# Designing a minibinder for a Streptomyces pyridoxamine 5'-phosphate oxidase family protein

Target sequence: MVQNDAFRALDRQECLRLLAKVPVGRVVYTRQALPAVLPVNFVLDTDASVLLCTSAASELARAIDGVVVAFEGDELDPVTRSGWSVVVTGRAAVVTDSAEHERLSRSGPTSWMPMRDEVFVRITSEMVTGRELTGTRTTM

Starting minibinder: MDDFLYLIIKIVSDDNDELWLLFIFFLREVSRIHLKNDDGDGYDEEVRKLFKFFIPLVREIKSSS

Folding the sequences together gives this model.
């Protein structure tokens, strides 16, 4: 009987496949020398980059444009220790090409709440790491 | 900051399951602080407190494995 534990490391293809199943993830970056974490709607583009949508009024786009950030997606219950978690690390860049912005406005990530001044940010998937958790270890 | 991002890369590259779970817990807590402090006034103080606890826990977990 093989005991294969709480965690299994996932390869890049598995990570990207899992990320494609959820519509919301967390951008992880530095704001004024402190950790910052914001939930965002996202999709994966054909090159496996992470495309997220935010408001031009938000400071997120300015804070991360040109900066290496992390993006985390999961379907994980830390109490039962079951599910998966994936982290994408890469450089973020605001989408400035008007043809690409138009395409993303039609078919990219969007909030279910209307946005008046959408800004799209692309995070290149330079490093993709992930874990799958299989089981309940602690329950009170 | 490069320092925080470097720490993230170290955590996600480590084979330590407990470290990964601590990291996810940290991300969820920082996100909750942001949503609670939508104007950002209390954000820095609460995140600074959480981060001050996070770093020693990372060290303790790494040293005990």
């Amino acid at each position: 009987m093989v005991q294969n534990d709480a965690f299994r490391a996932l390869d890049r293809q598995e990570c990207l496949r899992l990320l494609a199943k959820v519509p919301v993830g967390r951008v992880v970056y530095t704001r004024q020398a402190l950790p910052a974490v914001l939930p965002v709607n996202f999709v994966l583009d054909t090159d496996a980059s992470v495309l997220l949508c935010t408001s031009a009024a938000s400071e997120l786009a300015r804070a991360i444009d040109g900066v290496v950030v992390a993006f985390e997606g999961d379907e994980l219950d830390p109490v039962t220790r079951s599910g998966w978690s994936v982290v994408v690390t890469g450089r973020a860049a605001v989408v400035t090409d008007s043809a690409e912005h138009e395409r993303l406005s039609r078919s990219g990530p969007t909030s279910w709440m209307p946005m008046r001044d959408e800004v799209f940010v692309r995070i290149t998937s330079e490093m993709v790491t992930g874990r799958e958790l299989t089981g309940t270890r602690t329950t009170m | 900051m490069d320092d925080f991002l470097y720490l993230i890369i170290k955590i996600v590259s480590d084979d330590n399951d407990e470290l990964w779970l601590l990291f996810i817990f940290f991300l969820r807590e920082v996100s909750r602080i942001h949503l609670k402090n939508d104007d950002g006034d209390g954000y820095d103080e609460e995140v600074r407190k959480l981060f001050k606890f996070f770093i020693p826990l990372v060290r303790e977990i790494k040293s005990s494995s």

All structures and outcomes here come from computer prediction, with no binding measured.

## Variant 1: D14L and L21A

Each variant is compared with the template, the best design so far. The binder's Asp14 hydrogen-bonds through its backbone to target Arg131, while Leu21 packs against target Phe7. Is binding enhanced by D14L with L21A?

Prediction: No, greatly diminished. The binder cannot be placed reliably. An altered loop or reduced cover for Phe7 could be responsible; the pairing hides which.

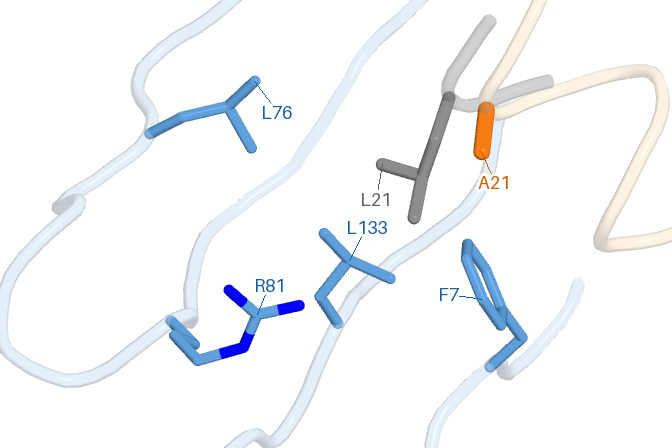
L21A near target Phe7 and Leu76, with the old side chain gray, the new one orange and target residues blue, as in all close-ups. The close-ups each come from a single predicted structure, whose polar contacts are dashed; a bond that most other predictions lack is treated as absent in the text.

## Variant 2: L27F

Leu27, in the binder's second helix, lies against target Val28, Val37 and Glu72. What does L27F mean for target engagement?

Prediction: Probably much weaker engagement. No dependable pose emerges, suggesting that a rigid aromatic ring is too bulky here.

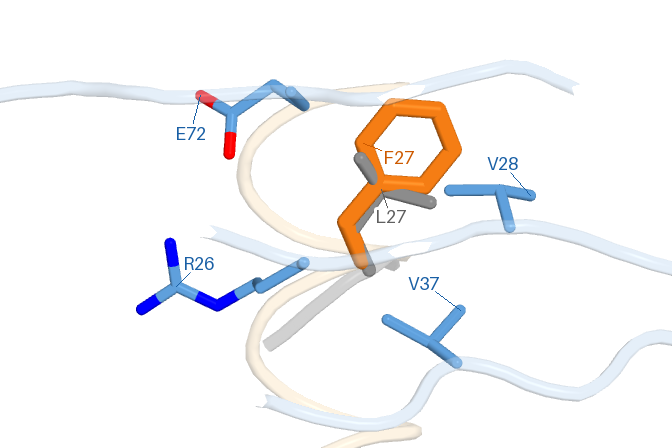
L27F with target Val28, Val37 and Glu72.

## Variant 3: I9G

Ile9, in the binder's first helix, touches target Thr89 and Met127. Which direction does affinity move with I9G?

Prediction: Sharply downward. Glycine keeps no steady contact, and binder Leu5 loses target Val68. Removing the side chain probably sacrifices both packing and helix stability.

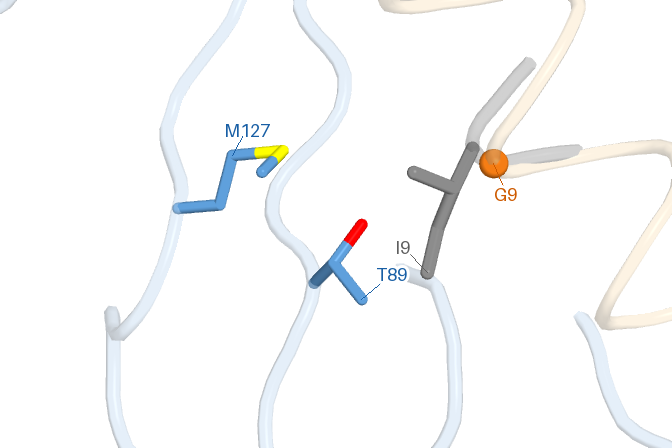
I9G with target Thr89 and Met127.

## Variant 4: H34M

His34, in the binder's second helix, contacts target Leu38. Does H34M enhance binding?

Prediction: Yes, enhanced. Methionine retains Leu38 and adds target Ala36 and Val37, although binder Val12 loses target Thr129. A flexible, nonpolar chain seems to suit this hydrophobic strand better than a polar ring. H34M joins the template.

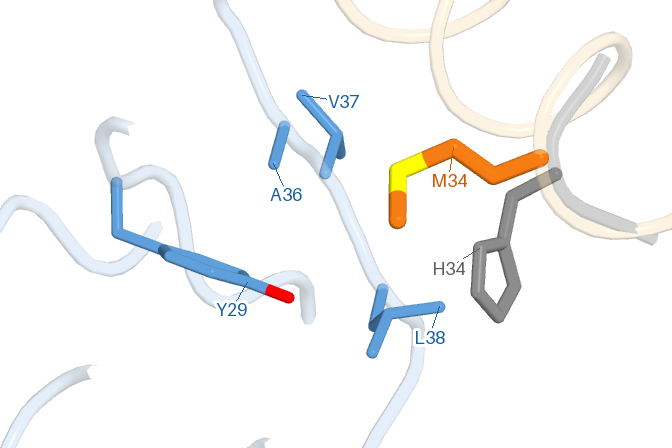
H34M with target Ala36, Val37 and Leu38.

## Variant 5: V12L

The binder's Val12, in the first helix, rests on target Val87. Predict the consequence of V12L for engagement.

Prediction: Probably much weaker engagement. Leucine additionally reaches target Met127, but binder Ile8 loses target Val28. The longer side chain may push the helix out of position, so an added contact need not help.

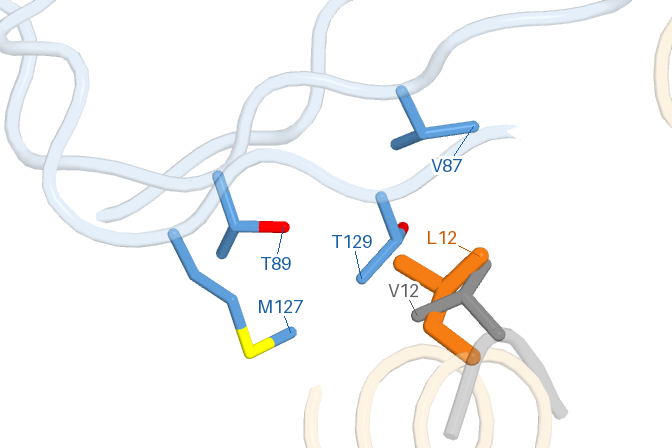
V12L with target Val87 and Met127.

## Variant 6: F51H

Phe51, in the binder's third helix, packs against target Pro35. Which way does F51H shift affinity?

Prediction: Downward. Histidine still touches Pro35, so the difference may lie in contact quality: a smaller, more polar ring offers proline less hydrophobic surface.

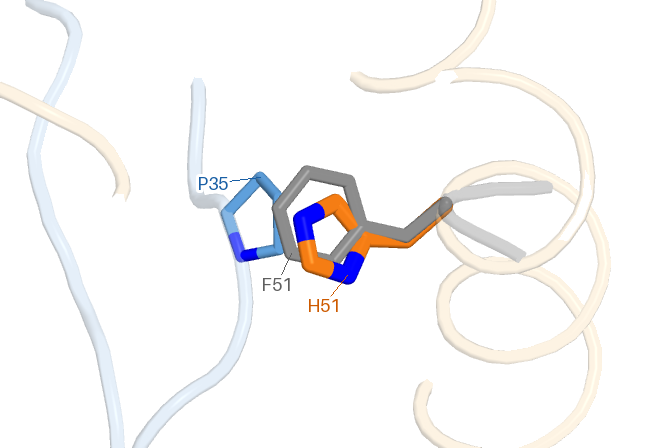
F51H with target Pro35.

## Variant 7: D15W

Asp15, in the loop after the binder's first helix, forms a salt bridge with target Arg131. Is binding enhanced by D15W?

Prediction: No, greatly diminished. The binder's placement becomes uncertain. Tryptophan removes the charge pairing, and its bulk may also disturb the loop.

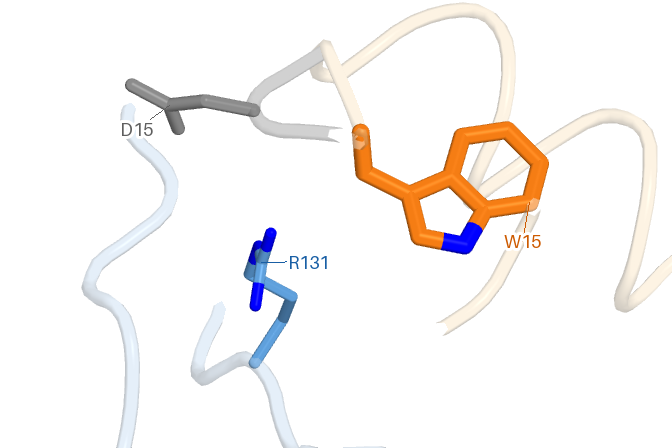
D15W with target Arg131.

## Variant 8: R48D

Arg48, in the binder's third helix, leans on target Leu34. How does R48D affect engagement?

Prediction: Probably no change in engagement. Aspartate also touches Leu34, so charge seems unimportant here. Binder Asp15 loses its salt bridge to target Arg131, hinting that losing this bridge does not alone explain D15W. The template keeps Arg48.

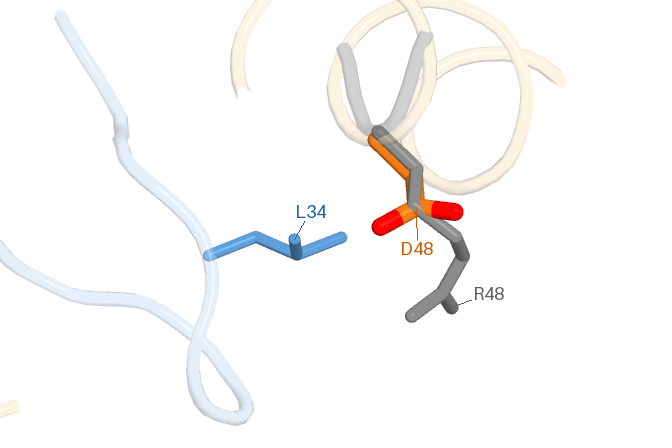
R48D with target Leu34.

## Variant 9: F26Q

From the binder's second helix, Phe26 also contacts target Pro35. Where does affinity go with F26Q?

Prediction: Steeply downward. No trustworthy pose is found. Aromatic rings pack well against proline, and a polar amide is probably a poor substitute.

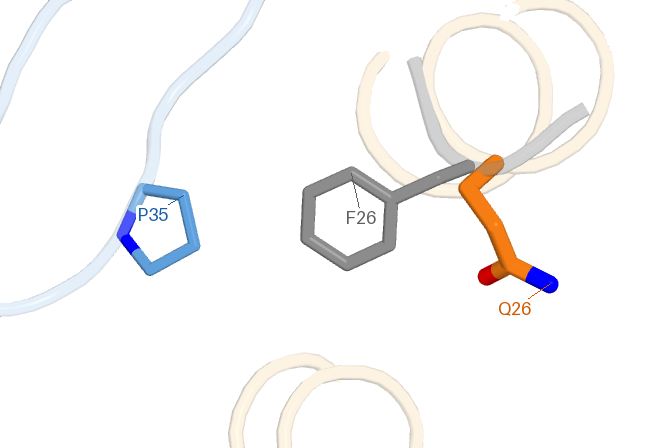
F26Q with target Pro35.

## Variant 10: W20S

Trp20, in the binder's second helix, hydrogen-bonds to target Ser85 and packs against it, Val87, Thr129, Gly130 and Arg131. Does W20S enhance binding?

Prediction: No, greatly diminished. Serine only grazes target Arg131 and Leu133. Binder Asp2 also loses target Thr30, and binder Ile24 loses target Glu72. The broad indole ring appears to be an anchor that serine is too small to replace.

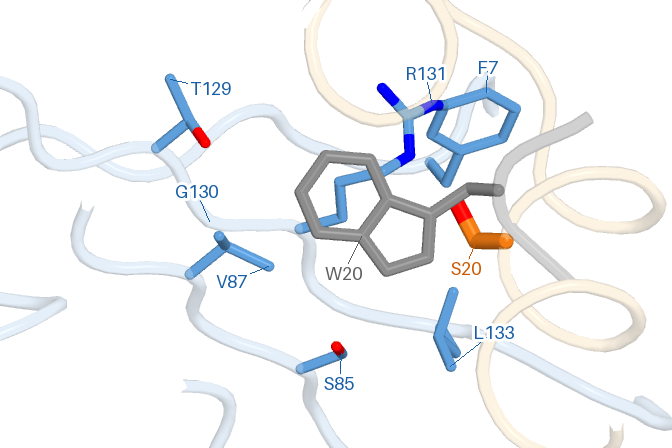
W20S with target Ser85, Val87, Thr129 and Arg131.

## Variant 11: L5M and L27I

Leu5, in the binder's first helix, touches target Val68 and Val69, while Leu27 now touches target Val28 and Glu72. Predict the consequence of L5M with L27I for engagement.

Prediction: Probably stronger engagement. Both keep those contacts, with Met5 adding target Val28 and Ile27 adding target Val37. Binder Phe4 gains target Tyr29, while binder Ile8 loses target Ala70. Reshaped nonpolar side chains may fit these valines more snugly, though neither mutation can be credited alone. Both enter the template.

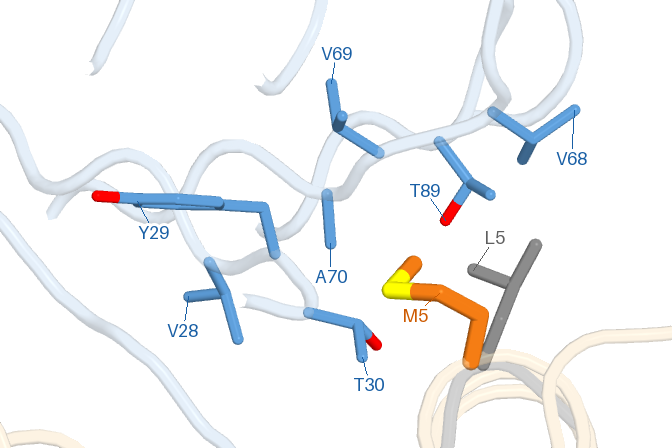
L5M with target Val28, Val68 and Val69.

## Variant 12: F26G and F51M

The binder's Phe26 and Phe51 both meet target Pro35. Which direction does affinity move with F26G and F51M?

Prediction: Sharply downward. Met51 still touches Pro35, but Gly26 has no lasting contact. Binder Trp20 loses its hydrogen bond to target Ser85, while binder Val47 gains target Leu34. Losing both rings probably weakens packing around the proline, consistent with F26Q and F51H, but their shares cannot be separated.

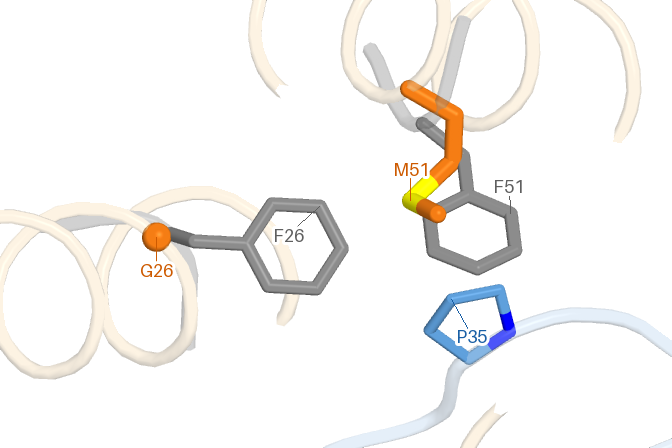
F26G and F51M with target Pro35.

## Variant 13: D44R

Asp44, in the binder's third helix, forms a salt bridge with target Arg31 and touches target Leu34. Is binding enhanced by D44R?

Prediction: Yes, enhanced. Arginine keeps Leu34 and hydrogen-bonds to both the backbone and side chain of target Gln32, in a loop. Binder Tyr43 trades packing on target Arg31 for a hydrogen bond to it, and binder Ile24 loses target Ser85. The new bonds apparently outweigh the lost bridge and the like charge near Arg31. D44R joins the template.

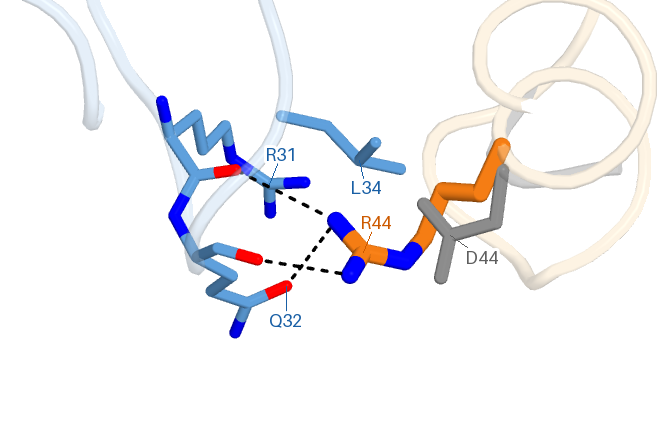
D44R with target Arg31, Gln32 and Leu34.

## Variant 14: S13Q

Ser13, ending the binder's first helix, only brushes target Met127. What follows for engagement from S13Q?

Prediction: Probably no change in engagement. Glutamine packs against Met127, and binder Ile8 regains target Ala70. These contacts do not explain the flat result, and the template keeps Ser13.

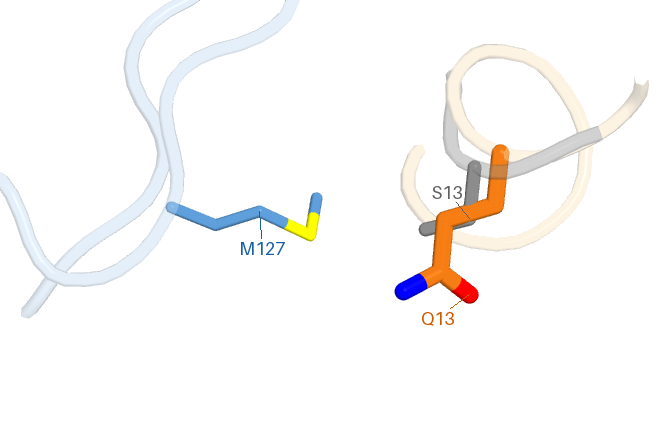
S13Q with target Met127.

## Variant 15: G40E

Gly40, in the loop before the binder's third helix, has no consistent target contact. Which way does affinity move with G40E?

Prediction: Nowhere; it stays about level. Glutamate forms a salt bridge with target Arg31, but competition from water may cancel the benefit. The template keeps Gly40.

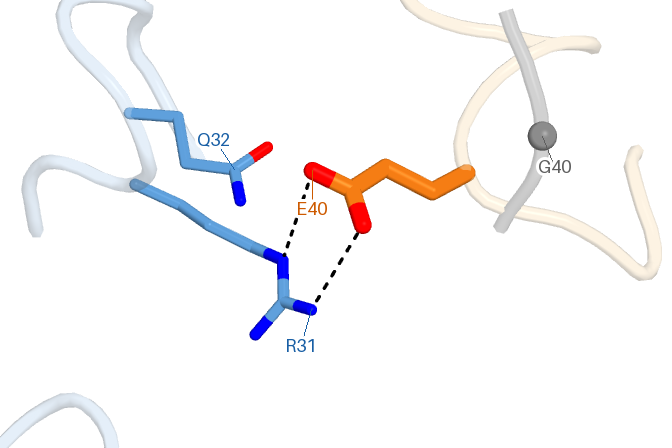
G40E with target Arg31 and Gln32.

## Variant 16: S31Q

Ser31, in the binder's second helix, touches target Val37. Does S31Q enhance binding?

Prediction: No, essentially unaltered. Glutamine keeps Val37, reaches target Pro39 and hydrogen-bonds to target Arg26, while binder Val30 gains target Pro35. The cost of immobilizing a longer side chain may offset these gains. The template keeps Ser31.

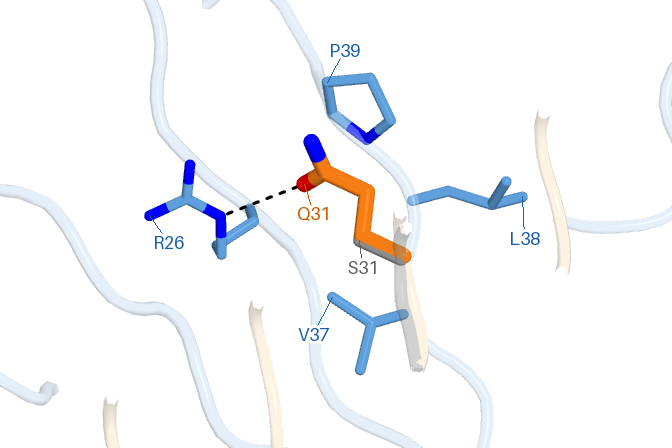
S31Q with target Arg26, Val37 and Pro39.

## Variant 17: R28Y

Arg28, in the binder's second helix, forms a salt bridge with target Asp74 but sits near the like charge of target Arg26. Predict the consequence of R28Y for engagement.

Prediction: Probably no change in engagement. Tyrosine packs against both and hydrogen-bonds to Asp74. Giving up an attraction and a repulsion together may be an even trade. The template keeps Arg28.

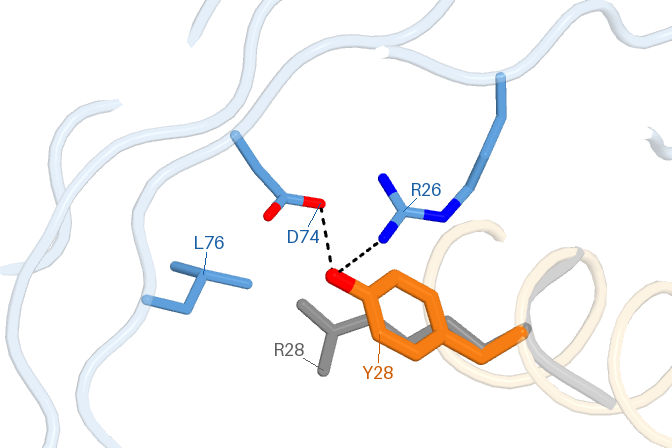
R28Y with target Arg26 and Asp74.

## The resulting design

The best design is variant 13, carrying L5M, L27I, H34M and D44R. It is predicted to bind far better than the starting minibinder, with a confidently modelled interface.

Final sequence: MDDFMYLIIKIVSDDNDELWLLFIFFIREVSRIMLKNDDGDGYREEVRKLFKFFIPLVREIKSSS

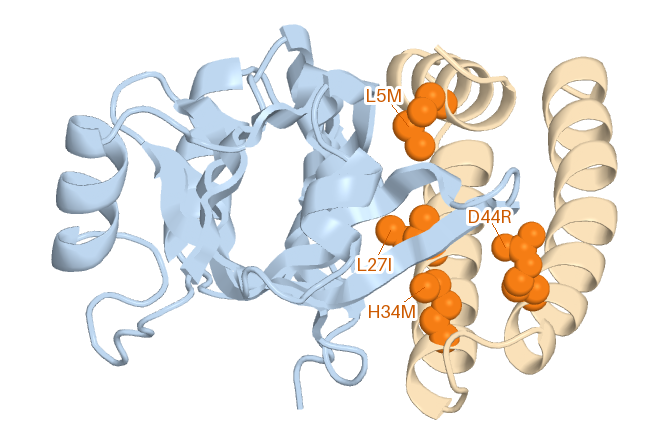
The final complex, with the target pale blue, the binder pale orange and side chains that differ from the start as orange spheres.

## What this target wants

The predictions favor close, mostly nonpolar packing across the target's strands. Binder Trp20 covers the patch around target Ser85 and Val87, Phe26 and Phe51 meet target Pro35, and Ile9 covers target Thr89 and Met127. Shrinking these side chains or making them polar is disfavored.

Fit appears to matter as much as hydrophobicity. The favored binder residues are a compact valine at 12, methionine at 34 along target Ala36 to Leu38, and Met5 with Ile27 around target Val28. Avoid leucine at 12, phenylalanine at 27, tryptophan at 15, and D14L combined with L21A.

Among polar mutations, the predictions favor arginine at binder position 44, where it hydrogen-bonds to target Gln32. Binder positions 13, 28, 31, 40 and 48 accept the substitutions tried, with little expected gain even when new contacts form.